Mutations in a nanobody designed against an Rrf2 family regulator

The starting design was a 116-residue nanobody (VHH), modelled against an Rrf2 family transcriptional regulator, or possibly one domain of it, from the Microgenomates group.

Target: MFRLSQKADYGLMLLSSLARSKKLIPISAIAQKNQISPKFLSQVANELKKAGILSSKEGISGGYTLARESDEIKLLDVLKVLEGDLIEGKCFEEGHECTCGAGEMWQQMKKQMEATLGKKTVADLVGAKGVDGE

Starting design: EVQLQASGGGLVQAGGSLRLSCAASRSSSFIYLRGWYRQAPGKQRELVASITLYDDTDYPDSVKGRFAISRDNAENTVYLQMNSLKPEDTAVYYCNTGVAGRGDFWGQGTQVTVSS

Co-folded model of the target and the binder:
Amino acid sequence: MFRLSQKADYGLMLLSSLARSKKLIPISAIAQKNQISPKFLSQVANELKKAGILSSKEGISGGYTLARESDEIKLLDVLKVLEGDLIEGKCFEEGHECTCGAGEMWQQMKKQMEATLGKKTVADLVGAKGVDGE
Amino acid sequence: EVQLQASGGGLVQAGGSLRLSCAASRSSSFIYLRGWYRQAPGKQRELVASITLYDDTDYPDSVKGRFAISRDNAENTVYLQMNSLKPEDTAVYYCNTGVAGRGDFWGQGTQVTVSS
């Protein structure tokens, strides 16, 4: 799929928000600030927690935080957790011989996309210093 | 479709060891193996080992120090080494993976029986 799902968009926004603050933030606060369903954002956060990208703390001062440094969390891993494989089809299945003539092109595109995203981390979402138009 | 094959179960005497394995089909390069659960007759399925994408592991107190989870990403396989087995470890053992947008997937269980 060449289009990011709403889940992936919100996952990247969630990670950006957590990387900027570096402290526990309740899902409700992030959802309210961004006008997103708290239930949907909680589902996204839980998937990221199960993968080891986020950690959480229960209780009144609970919330979510990054489970590791923002520069240790590859964007490719985030997108695989939330989207699965970015390009799917029978040509990528084990033991399947692709007969459509486009299979090699799709494998090349998948490889290029993964190489590009494998070089990016959550730290890249928060940008460099001196963001124009602050 | 993701297909999980769990194997390595069997009958073992108390104090013995078993190594379970669970391989996911290579329908894609997305491997998100999470861990192992078990279910004894008349009981709820319970977690016995978990592993994250970053190899963080966790175990309940009932198996901590006796069970070890590991993963081989090249083979899309997760393992459970079970040592010092006790009769109360008798259960059907299931491996689990997460697939984005598709929820949790479970392998066929493998029976582990520990005789006294």

Numbering is sequential along each chain, not by an antibody scheme. In CDR1, R26 hydrogen-bonded to target E94 and S29 to target D85, while F30, Y32 and R34 lay against target G84, A51 and K50, respectively. In CDR2, T52, L53 and Y54 covered target A51, G52, I53 and R68. Binder L53 formed a backbone hydrogen bond with target A51, and binder D56 a salt bridge with target R68. In CDR3, A100 touched target E83 and D104 paired with target K50.

All structures and outcomes here were computed from predicted interfaces, not measured. Each mutant was built on and compared with the working design, the best one up to that point.

In terms of predicted binding, S29F with Y54N was a large step backward from the starting design. The mutant could not be placed reliably on the target. Phenylalanine lacks the hydroxyl with which S29 bonded to target D85, and asparagine lacks the ring that Y54 laid over target G52, I53 and R68. Either loss could have mattered.

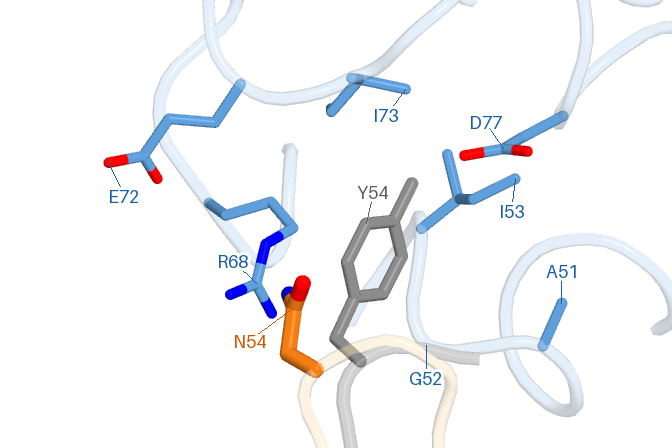
Y54N overlaid on the earlier pose near target G52, I53 and R68, with the old side chain gray, the new one orange and target residues blue. Dashes in these pictures mark polar contacts in a single prediction; the discussion ignores those that don't recur across predictions.

For L53F with D56F, the modelled interface was likely far worse than that of the working design. No dependable binding mode emerged. The pair put a bulkier ring where L53 met target A51 and removed the charge that paired D56 with target R68, and the two effects could not be separated.

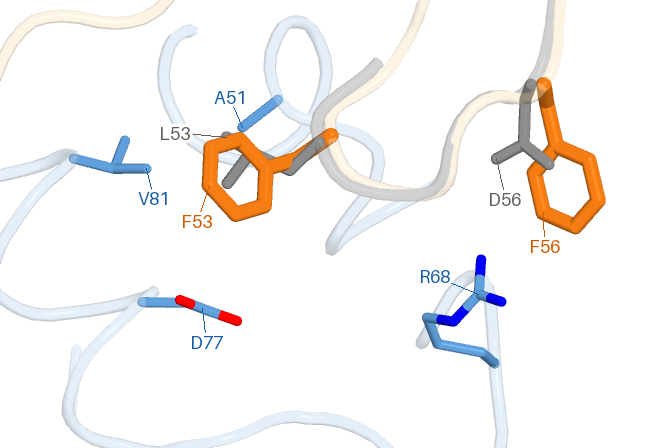
L53F and D56F overlaid on the earlier pose near target A51 and R68.

F30K greatly weakened predicted binding. Binder F30 had rested against target G84, whereas the mutant's position was uncertain. A glycine leaves backbone exposed for a flat ring to cover, and a flexible, charged lysine was probably a poor substitute.

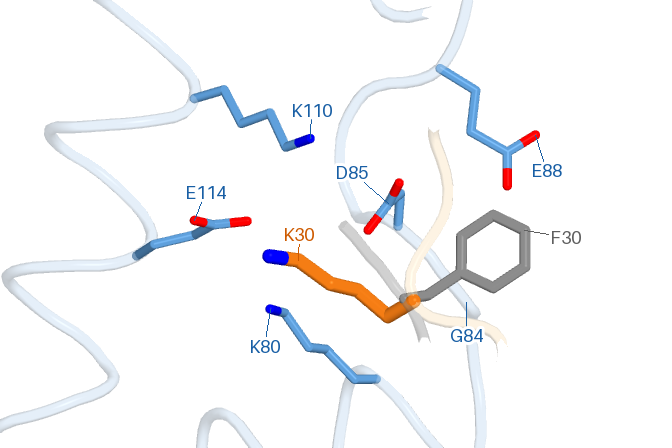
F30K overlaid on the earlier pose near target K80, G84 and D85.

The L33S and T52N mutant looked like a better binder in the model. Binder L33 had made no consistent contact, but S33 touched target K50, and N52 kept the threonine's contacts with target A51 and G52. Binder Y32 also reached target K50, N96 hydrogen-bonded to it, and the like-charged R34 no longer lay close to it. Binder L53 gained target D77, while R26 lost a hydrogen bond to target E94 and F30 left target G84. A friendlier setting for the lysine may explain the gain, though neither mutation was tested alone. Both entered the working design.

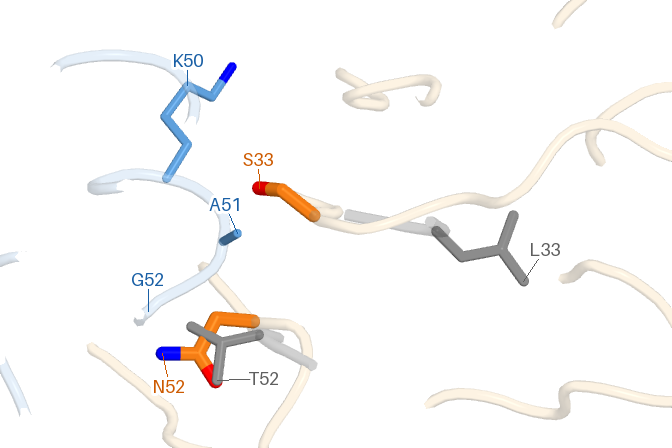
L33S and T52N with target K50, A51 and G52.

In terms of predicted binding, R102K was neither a gain nor a loss. Neither side chain at this CDR3 position engaged the target consistently, and the charge was conserved. The working design kept R102.

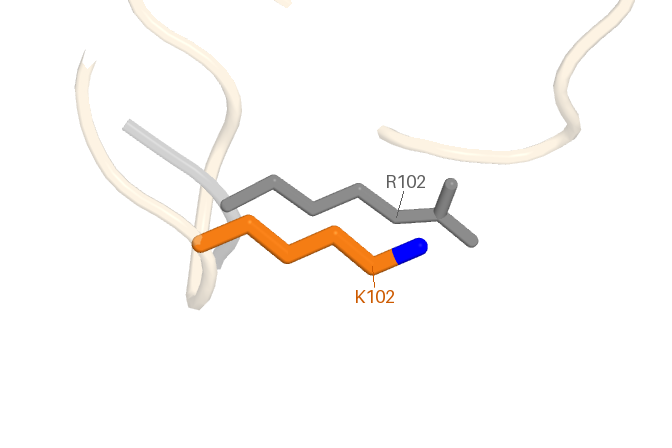
R102K, with no target residue close enough to be drawn.

For Y32L with A100L, the computed interface was likely much poorer. In the working design, Y32 spanned target E47, K50, A51 and V81, and A100 touched V81 as well. The mutant had no reliable placement. A branched leucine may not reproduce the tyrosine's broad face, but the change at binder position 100 could also have contributed.

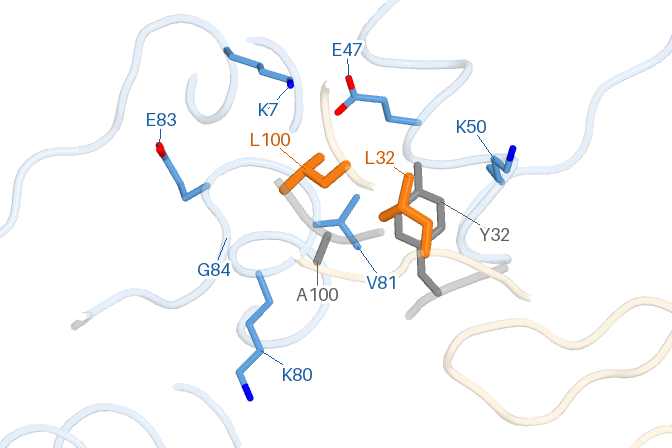
Y32L and A100L near target E47, K50, K80 and V81.

A100Y improved predicted binding. The alanine had touched target V81, and the tyrosine extended that contact to target K80, plausibly because a ring can lie along the nonpolar stem of a lysine. Binder F30 gave up its own contact with K80, and S33 gained a hydrogen bond to the backbone of target K50. The mutation was carried forward.

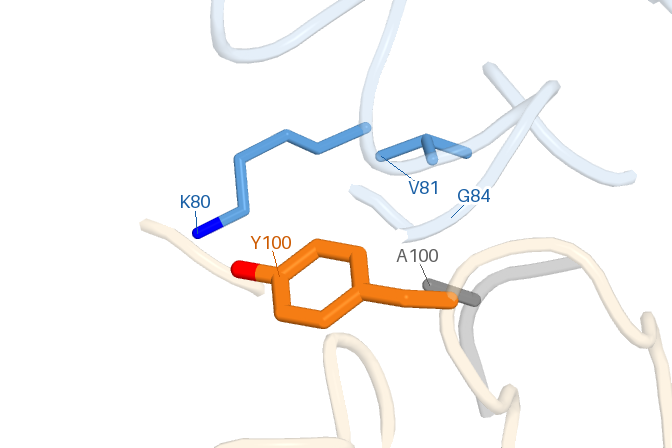
A100Y with target K80, V81 and G84.

The Y32F and D104E mutant looked like a far worse binder in the prediction. Binder F32 retained the tyrosine's contacts with target K50, A51 and V81. Binder E104 kept the salt bridge to K50 but no longer packed against it, and S33 lost its hydrogen bond to that residue's backbone. These modest changes did not fully explain so large a drop.

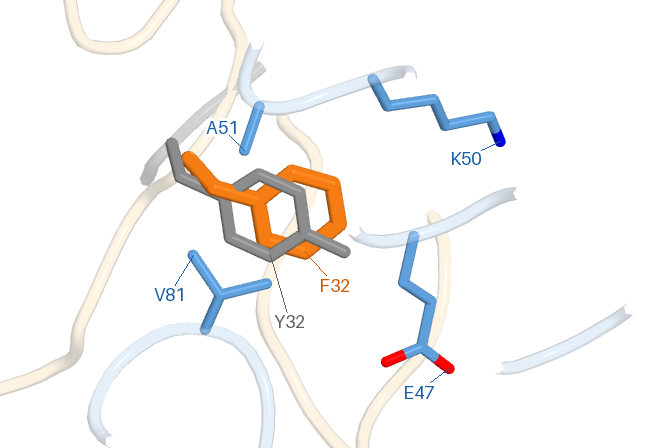
Y32F with target E47, K50, A51 and V81.

In terms of predicted binding, Y32R with G103S was a major setback. The mutant's placement was unresolved. Arginine would bring a positive charge to where binder Y32 had met target K50, A51 and V81. Binder G103 had only grazed target E47, but replacing a glycine can restrict a loop, so either mutation may have been responsible.

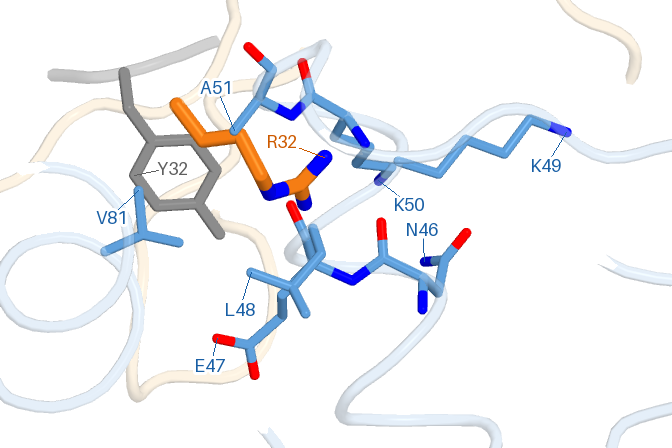
Y32R overlaid on the earlier pose near target E47, K50, A51 and V81.

For L53Y with Y54L, the predicted interface was likely far worse. Binder L53 had sat against target A51 and D77, and Y54 against target G52, I53 and R68. With the two exchanged, no credible pose was found. Composition was unchanged, which suggested that the location of the ring mattered.

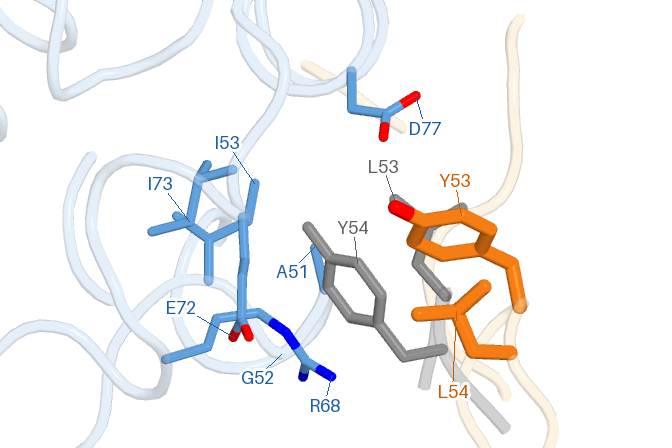
L53Y and Y54L overlaid on the earlier pose near target A51, I53, R68 and D77.

G98L weakened predicted binding. The glycine had made no lasting contact, and the leucine reached target K50. However, binder S33 stopped packing against K50, N96 lost its hydrogen bond to it, and L53 lost its packing on target A51. In this background the new contact apparently did not repay those it displaced.

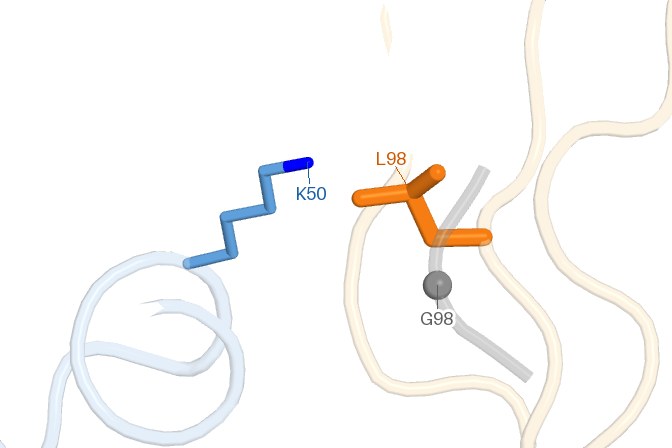
G98L with target K50.

The D104E mutant looked like a worse binder in the model. Like the aspartate, the glutamate packed against target K50 and formed a salt bridge with it. Binder Y37 gained a hydrogen bond to K50, but S33 lost its bond to the K50 backbone, so the longer acid may have shifted the local fit. The drop was smaller than when Y32F accompanied it, suggesting that losing the tyrosine hydroxyl had carried its own cost.

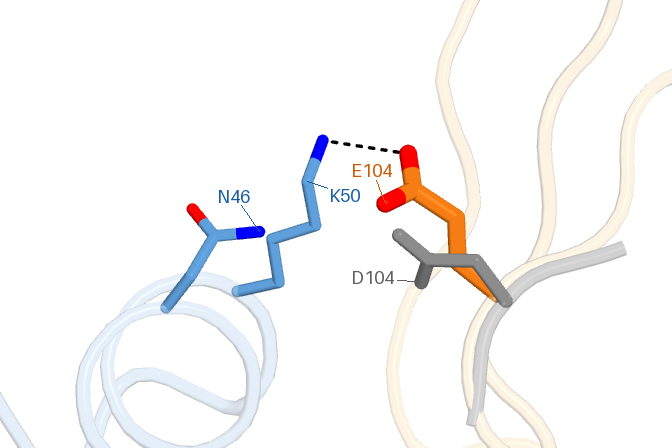
D104E with target N46 and K50.

In terms of computed binding, D56T with Y100R was a long step backward. Binder T56 made no regular contact, so the salt bridge to target R68 was gone. Binder R100 still lay against target K80 and V81 but placed a positive charge beside the lysine, and S33 lost its hydrogen bond to target K50. Both changes in charge were plausible liabilities.

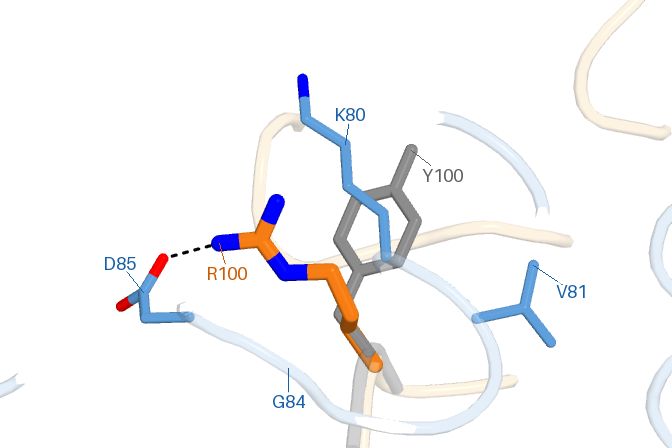
Y100R with target K80, V81, G84 and D85.

For F30W with Y32M, the modelled interface was likely much worse. Binder F30 had only brushed target D85, while Y32 covered target K50, A51 and V81. The mutant could not be docked with confidence. Loss of the ring at position 32 was a reasonable suspect, although the bulkier tryptophan could not be excluded.

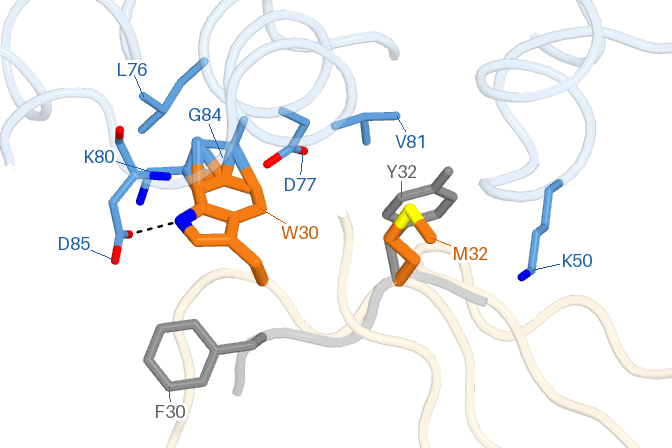
F30W and Y32M near target K50, K80, V81 and D85.

G98L with Y100G improved predicted binding. Binder L98 again reached target K50. The tyrosine's packing on target K80 and V81 gave way to glancing glycine contacts with K80, V81, E83 and G84, and binder F30 now lay against K80 and V81. Binder S33 lost its packing and hydrogen bond with target K50, and L53 its packing on target A51. Since G98L alone had been unfavorable, the glycine may have freed CDR3 to accommodate the leucine while making room for F30. Y100G was not tested alone, and both mutations joined the working design.

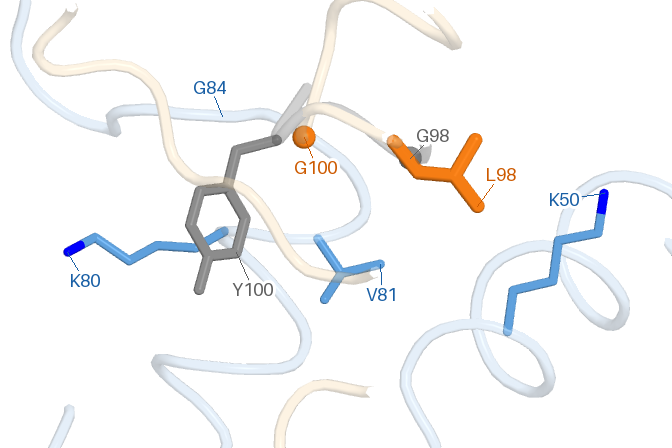
G98L and Y100G with target K50, K80, V81 and G84.

The G100A mutant looked like a worse binder in the prediction. Where the glycine had skimmed the target, the alanine packed on target V81, but neighboring binder G101 lost a backbone hydrogen bond to V81. With L98 present, even a methyl group may have hindered the loop's close approach.

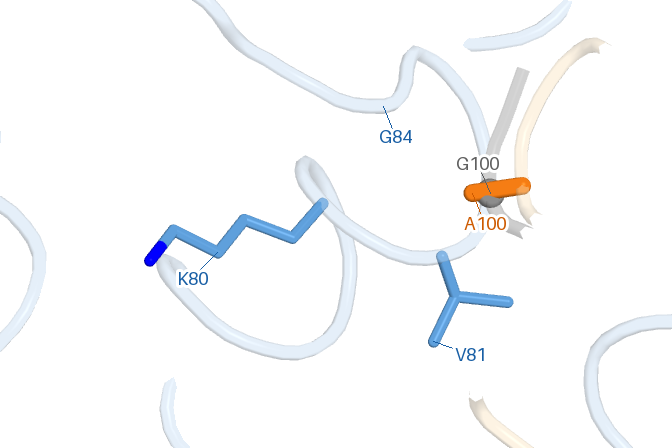
G100A with target K80, V81 and G84.

In terms of predicted binding, Y32W was a large step backward. The tryptophan kept the tyrosine's contacts with target K50, A51 and V81 and added E47. Binder R26 also touched target E94, and R102 formed a salt bridge with target E88. These added contacts did not explain the decline.

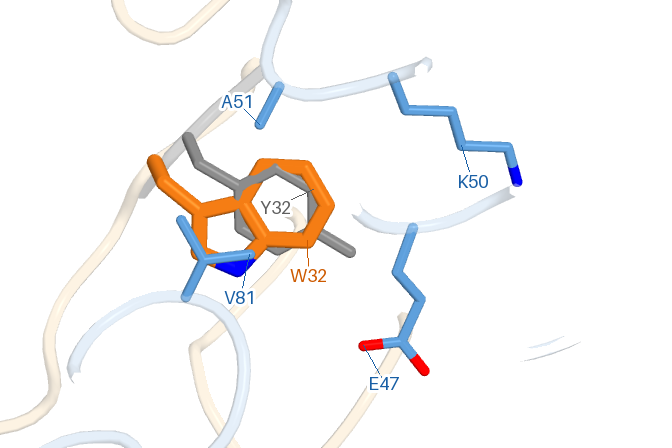
Y32W with target E47, K50, A51 and V81.

The best design overall carried L33S, T52N, G98L and A100G relative to the start. It was predicted to bind far better than the starting design, with moderate confidence in the modelled interface.

Final design: EVQLQASGGGLVQAGGSLRLSCAASRSSSFIYSRGWYRQAPGKQRELVASINLYDDTDYPDSVKGRFAISRDNAENTVYLQMNSLKPEDTAVYYCNTLVGGRGDFWGQGTQVTVSS

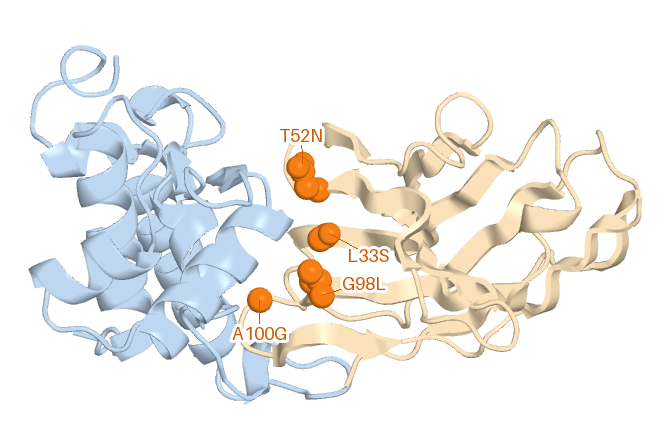
The final complex, with the target pale blue, the binder pale orange and side chains that differ from the start as orange spheres.

The predictions favored a binder that covered target K50 to I53 and K80 to V81, anchored by backbone hydrogen bonds from binder L53 to target A51 and from binder G101 to target V81. In CDR1 they favored phenylalanine at 30, against target K80 and V81, and tyrosine at 32, across target K50, A51 and V81. Every mutant that replaced Y32 fared far worse, although only tryptophan was tested alone. In CDR2 they favored leucine at 53 beside target D77, an aromatic ring at 54 over target G52, I53 and R68, and an acid at 56 facing R68, with the caveat that these positions were changed only in pairs. The small polar S33 and N52 were likewise favored as a pair.

In CDR3 the preference depended on context. Tyrosine at 100 was better than alanine when 98 was glycine, but leucine at 98, against target K50, was favored only together with glycine at 100. The predictions argued against lysine at 30, tryptophan at 32 and a longer acid at 104, and more tentatively against positive charges beside target K50 or K80.